Client: The target is a UTRA domain-containing protein from Hyphomicrobiales: MPVEIDRPVAGDEVVLLERTTPQRYREWLIALTGGIEGVPAEIRNRIPAPEEELKTLLARMLPGDELWLARSRRFEPTALIGNRGIAVVRNGHAVWYRIGMHH

The starting nanobody, numbered sequentially, is: QVQLVETGGGLVQAGGSLRLSCAASGRTFSLYSMAWFRQAPGTEREFVALITRDGSTFYADSVKGRFVISRDNDKNMAYLQMNSLKSEDTAIYYCGATRADSYWLAYSTKVYDYWGQGTQVTVSS

Co-folded model of the target and the binder:
Amino acid sequence: MPVEIDRPVAGDEVVLLERTTPQRYREWLIALTGGIEGVPAEIRNRIPAPEEELKTLLARMLPGDELWLARSRRFEPTALIGNRGIAVVRNGHAVWYRIGMHH
Amino acid sequence: QVQLVETGGGLVQAGGSLRLSCAASGRTFSLYSMAWFRQAPGTEREFVALITRDGSTFYADSVKGRFVISRDNDKNMAYLQMNSLKSEDTAIYYCGATRADSYWLAYSTKVYDYWGQGTQVTVSS
């Protein structure tokens, strides 16, 4: 069975941070994980385009949907609680969410 | 909840081999990418090897050609076969599990929310 990484969510399960694009989401995650210099060169040379990496999430979008950077509602990263990710937003509410980073 | 337990560590002569095992319990193992990291005294955990959910493998340069990561989804196991061991391989080895979709993010310890307690590997001359 295919592994589902995109989760349907109710709009109050995540906090919306900022409208984004696949490229800006990639850059955001790189910044949060300490930069790309720590990634082995073999891996860096084979990273797919941001849109290809997110293709299953993007396929869930309808006309008028937006992408937003988001976080879990419960969020205390110094206590290792919560996550950050990207949401599909429809009519102002998150409907799909993909976690990019756990804390 | 996922619990991870490493086994197979020990003392081995340089040039020798060890096979580490990581037993997972709880959630369906096939949903996770699995990795091995290691930590020598006074250092941060460093990436060793990754096996993704679809079976693709990636290695740190320092172990490539000597170590082989594998998984058995039916038994909820990940393995690290370590060959041609060197004194530099001495460390505590940790397995970790992540649902991160990006294999390149799985290099970062920050995306792992489940870790084992570690198993000591000591390589003597």

Consultant: Every structure here is computed, and every effect comes from comparing predicted interfaces rather than from measurement.

Client: What do W104N and Y107M do? In the binder's CDR3, W104 lies against the target's R26, I30 and I47 and hydrogen-bonds to E53. Y107 covers the target's G38, V39 and P40, bonding to G38's backbone.

Consultant: Predicted affinity falls, and no reliable binding geometry emerges. Losing both aromatic rings probably removes too much packing surface.

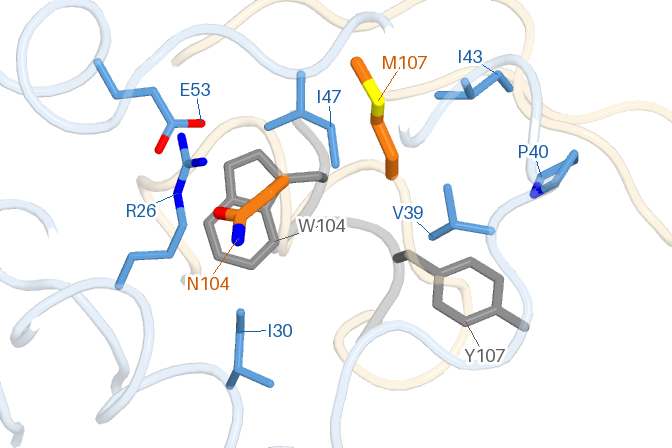
W104N and Y107M near the target's I30, P40 and E53, with old side chains gray, new ones orange and target residues blue. The close-ups each come from a single predicted structure, whose polar contacts are dashed; the text goes by what most predictions agree on, which may be fewer bonds.

Client: What about F58Y and S108K? F58, in CDR2, grazes the target's R46, while S108 rests on its T33.

Consultant: The pair is predicted to be neutral. Y58 finds no lasting partner. K108 keeps T33 and bonds to the target's G35 backbone, without evident benefit.

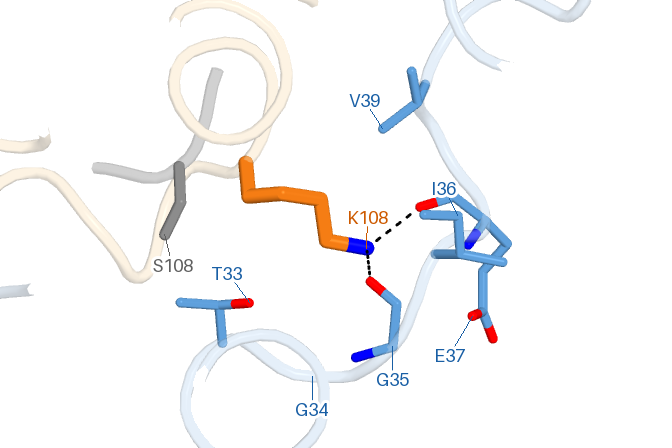
S108K beside the target's T33 and G35.

Client: And L31V with W104E? L31, in CDR1, touches the target's V3, and W104 sits by its I30 and E53.

Consultant: This variant comes out behind in the prediction, with its placement uncertain. Glutamate plausibly suits neither the isoleucines nor the acidic E53, though L31V may contribute.

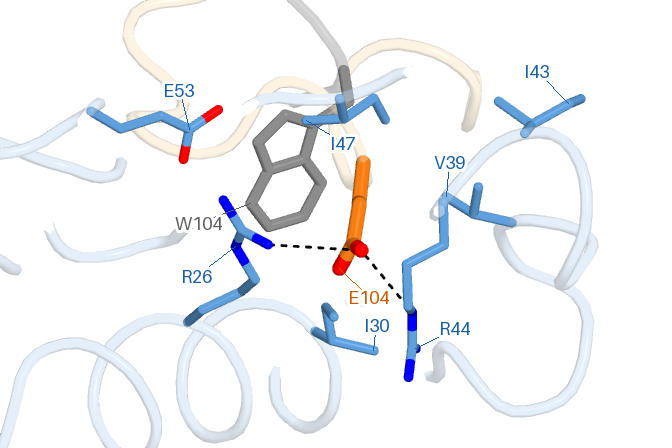
W104E near the target's I30, I47 and E53.

Client: Suppose W104G accompanies Y107F, changing the rings on the target's I30 and P40?

Consultant: That is a predicted loss, without a dependable pose. Glycine leaves no side chain to fill the tryptophan's space, a likelier cause than the missing hydroxyl at 107.

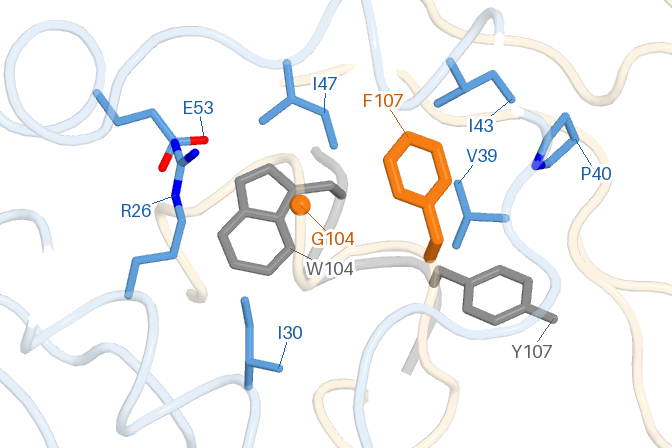
W104G and Y107F near the target's I30, V39 and P40.

Client: How does Y103E fare with W104E? Y103 contacts the target's I43 and P48 and bonds to the backbone of R46 and I47, which W104 also touches.

Consultant: It is inferior by the score, and the binder finds no convincing position. Adjacent negative charges are probably costly to bury against this largely nonpolar surface.

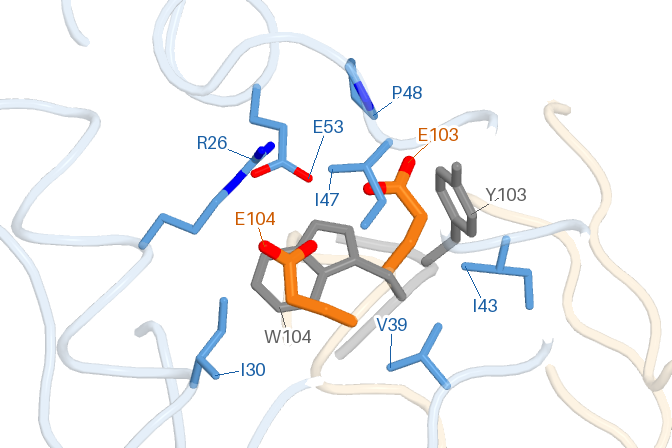
Y103E and W104E near the target's I43, I47 and P48.

Client: What of L105H and Y107L? L105 leans on the target's L29, and Y107 on its G38 to P40 stretch.

Consultant: Predicted affinity drops, and the docking is unresolved. Histidine may be too polar for L29, or leucine a poor substitute for a flat ring.

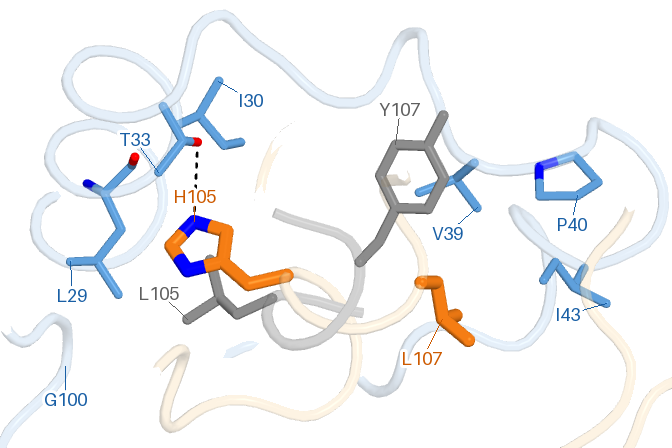
L105H and Y107L near the target's L29, V39 and P40.

Client: And W104L with K110T? W104 meets the target's I30, I47 and E53, while K110 touches its M101 and bonds to L32's backbone.

Consultant: They are predicted to be deleterious, leaving no trustworthy pose. Hydrophobicity alone may be insufficient at 104, although K110T clouds that inference.

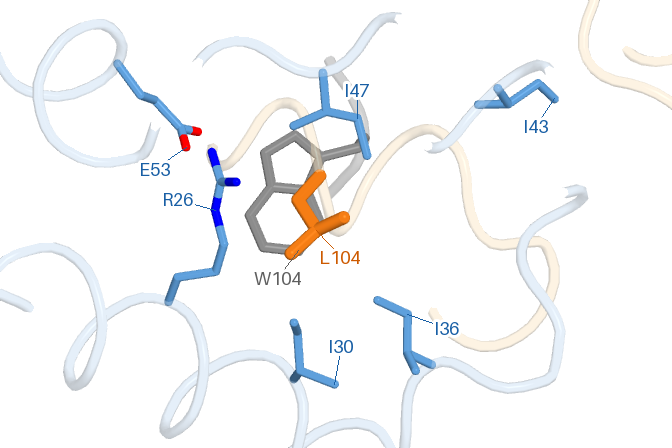
W104L among the target's R26, I30 and I47.

Client: What happens with K110Q and D113H? K110 has those same contacts, and D113 hydrogen-bonds to the target's H102.

Consultant: Predicted affinity holds level. Q110 only brushes the target's L32 and T33, while H113 packs against H102 and H103 and bonds to their backbone. These changes may offset each other, or both positions may be tolerant.

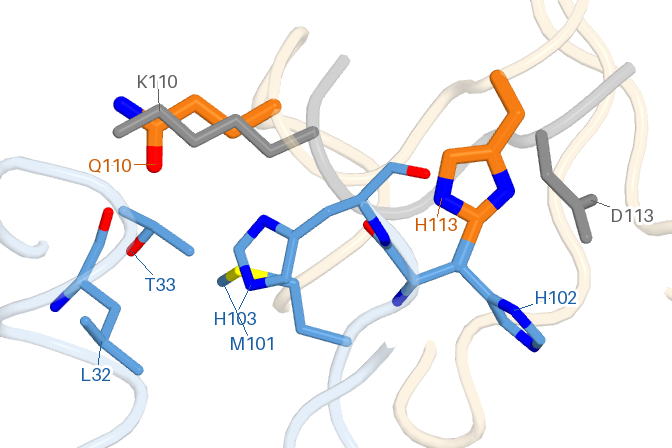
K110Q and D113H near the target's L32, H102 and H103.

Client: How about Y103F and W104Y, where the old rings bond to the target's R46 and I47 backbone and to E53, respectively?

Consultant: The prediction is essentially a tie, so the starting design remains the baseline. F103 loses the backbone bonds but lies against the target's I43, R46 and I47. Y104 reproduces the tryptophan's contacts, including the E53 bond, suggesting that an aromatic hydrogen-bond donor suits this site.

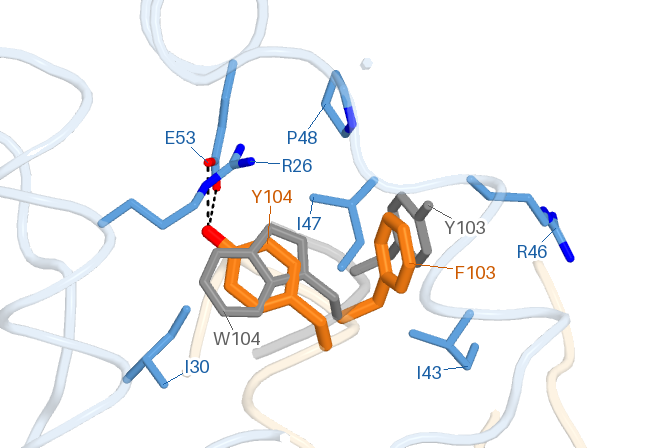
Y103F and W104Y near the target's I43, I47 and E53.

Client: What do D101Y and D113R do? D101 touches the target's I5, and D113 bonds to its H102.

Consultant: They bring a predicted gain and become the baseline. Y101 contacts the target's I5 and I99, R113 bonds to its L80 backbone, and the binder's K64 now meets its E42. Longer reach or shedding negative charge could help, but neither replacement is isolated.

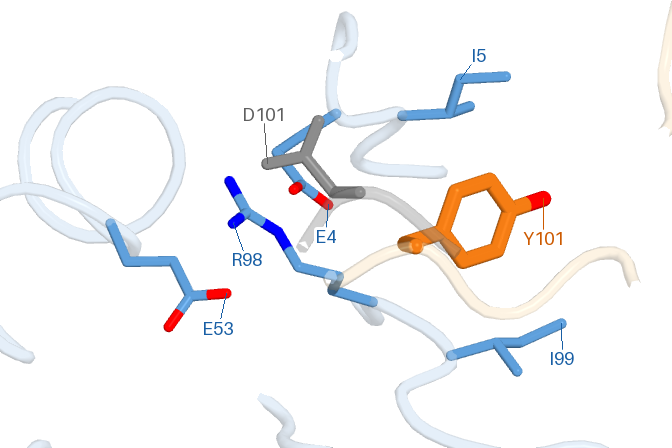
D101Y beside the target's I5 and I99.

Client: And Y107F with S108R? Here Y107 rests on the target's V39 and P40, and S108 on its T33.

Consultant: Predicted affinity rises sharply, and both are carried forward. F107 spreads across the target's I36 and G38 to P40, while R108 bonds to the backbone of G34 and E37. The binder's W104 and L105 add the target's I36 and I30, respectively, though Y103 leaves I43. Together, the ring and arginine seem to fit this glycine-rich loop, whose backbone is accessible.

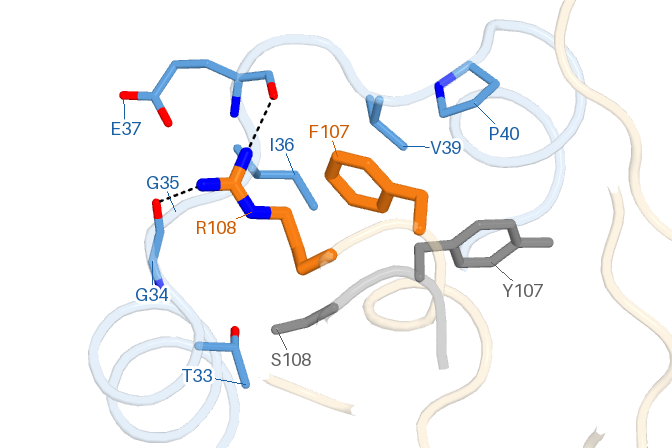
Y107F and S108R along the target's G34 to P40 loop.

Client: What about Y101F and S102D? Y101 sits on the target's I5, and S102 hydrogen-bonds to its E53.

Consultant: The variant comes out far behind in the prediction. F101 retains I5, but D102 places a negative charge against E53, making repulsion the likely cause.

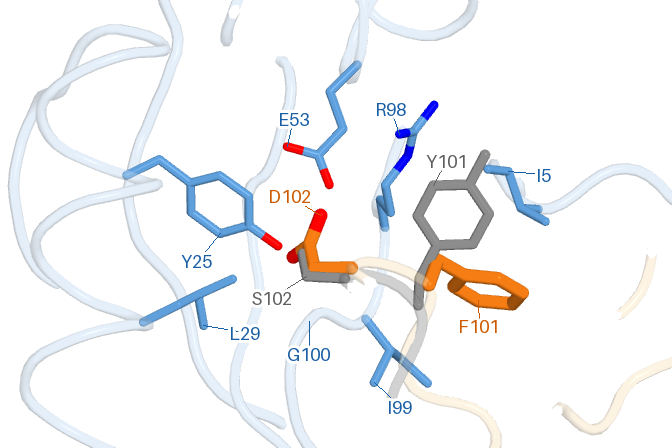
Y101F and S102D near the target's I5 and E53.

Client: And Y103H with F107L? Y103 bonds to the target's R46 backbone, and F107 covers its I36 and G38 to P40.

Consultant: The predicted loss is large, and no credible pose remains. Both positions may need a broad, hydrophobic ring, though their effects cannot be separated.

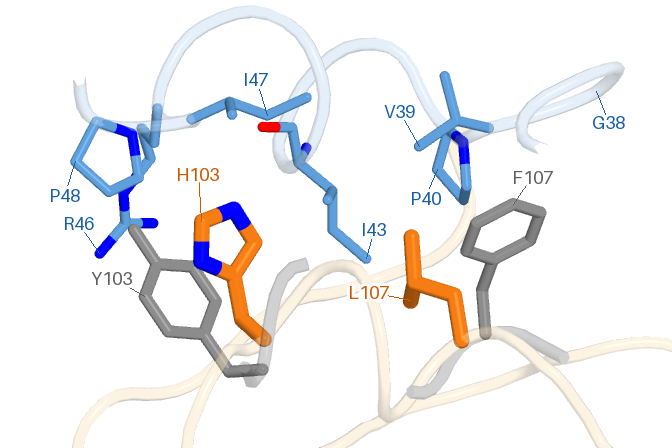
Y103H and F107L, overlaid on the earlier design's pose, near the target's P40 and R46.

Client: How do Y101R and S102I fare, again changing the contacts with the target's I5 and E53?

Consultant: This variant is superior by the score and becomes the baseline. R101 keeps I5, while I102 trades the E53 bond for packing on the target's L29. That bond appears dispensable, and nonpolar contact may serve better, although the arginine could share the credit.

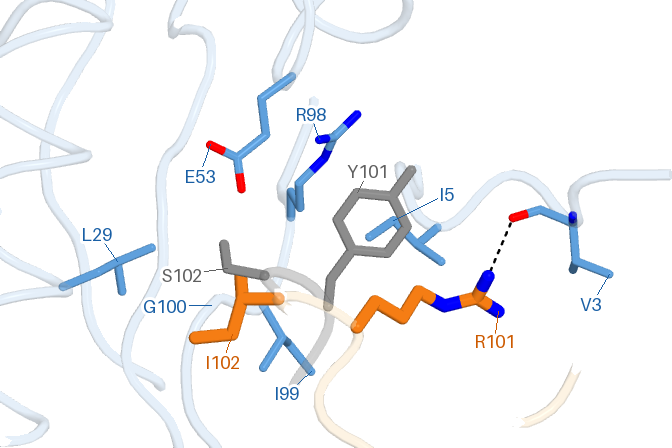
Y101R and S102I near the target's I5, L29 and E53.

Client: What of Y59H and F107S? Y59, in CDR2, bonds through its backbone to the target's E42, while F107 covers its I36 and G38 to P40.

Consultant: Predicted affinity falls steeply. H59 hardly reaches E42, and S107 keeps only P40. The binder's D61 loses a bond to the target's A41 backbone and lies near the like-charged E42. Serine is probably too small to support the surrounding interface.

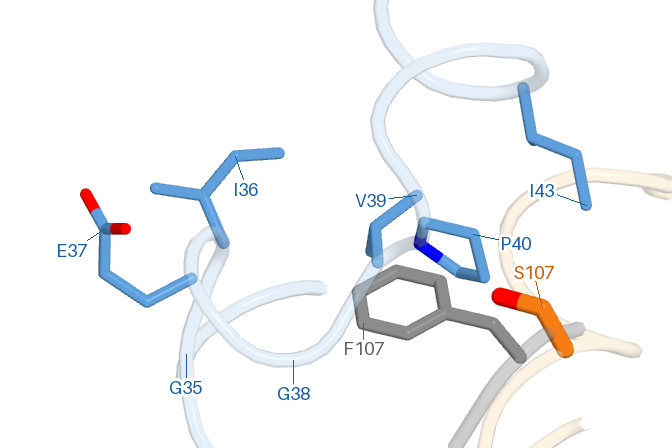
F107S beside the target's I36, V39 and P40.

Client: And L105I with K110R? L105 contacts the target's L29 and I30, and K110 its T33.

Consultant: The pair is predicted to be deleterious. R110 adds a bond to the target's L32 backbone, but I105 shifts from L29 and I30 to T33. Isoleucine's earlier branching may fit that helix less well.

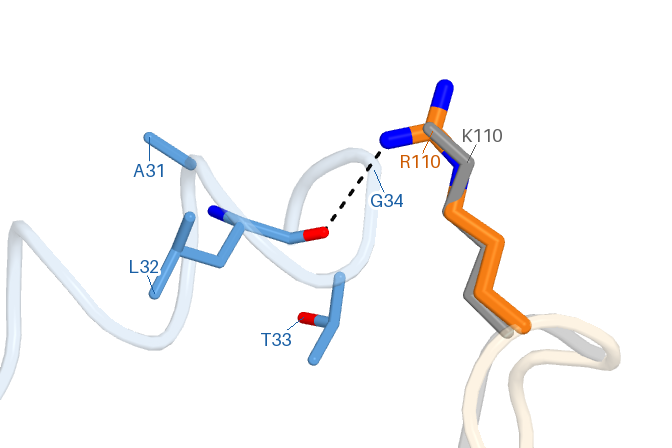
K110R beside the target's L32 and T33.

Client: What about R99K and R113L? R99 touches the target's H102, while R113 packs on its L80 and H103 and bonds to their backbone.

Consultant: Predicted affinity barely changes, so the baseline stays. K99 keeps H102, and L113 lies against H102 and H103 without those bonds, suggesting that this edge is permissive.

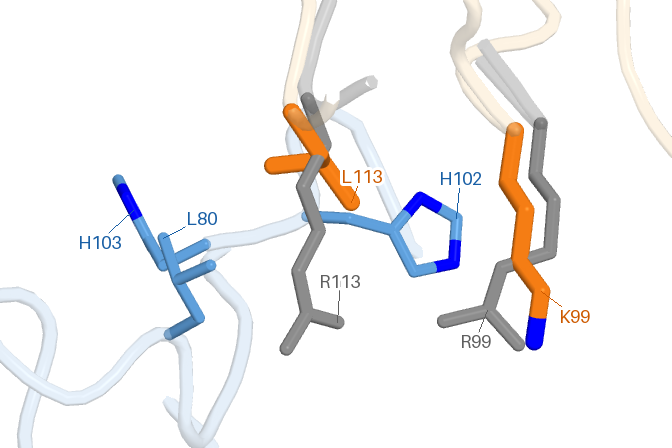
R99K and R113L near the target's L80, H102 and H103.

Client: Which design is best overall?

Consultant: The one carrying D101R, S102I, Y107F, S108R and D113R comes out far ahead of the start in the prediction, with moderate confidence in its interface: QVQLVETGGGLVQAGGSLRLSCAASGRTFSLYSMAWFRQAPGTEREFVALITRDGSTFYADSVKGRFVISRDNDKNMAYLQMNSLKSEDTAIYYCGATRARIYWLAFRTKVYRYWGQGTQVTVSS

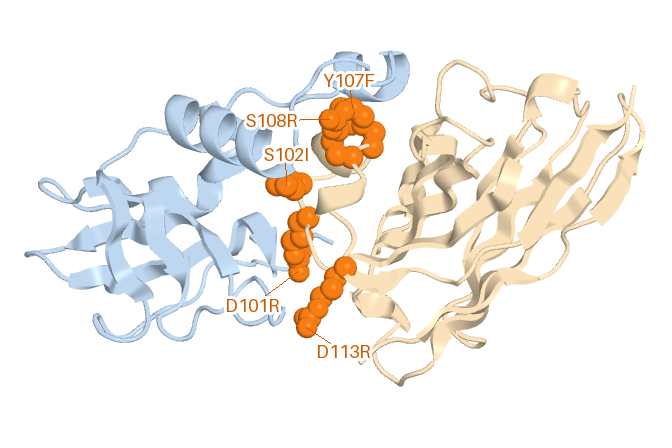
The final complex, with the target pale blue, the binder pale orange and side chains that differ from the start as orange spheres.

Client: What does this target want from a binder?

Consultant: The predictions favor a hydrophobic, aromatic CDR3 core. Binder position 104 suits tryptophan or tyrosine, packed against the target's R26, I30 and I47 and bonding to E53. Position 103 suits tyrosine or phenylalanine near the target's R46. Phenylalanine at 107, paired with arginine at 108, fits the target's G34 to P40 loop. Isoleucine at 102 and leucine at 105 cover its L29, with arginine at 101 against its I5. Positions 99, 110 and 113 appear more flexible.

The predictions discourage acidic residues at 102 to 104, near the target's E53 and its nonpolar neighbors, and nonaromatic side chains at 104 or 107. Because the replacements come in pairs, each individual preference remains an inference.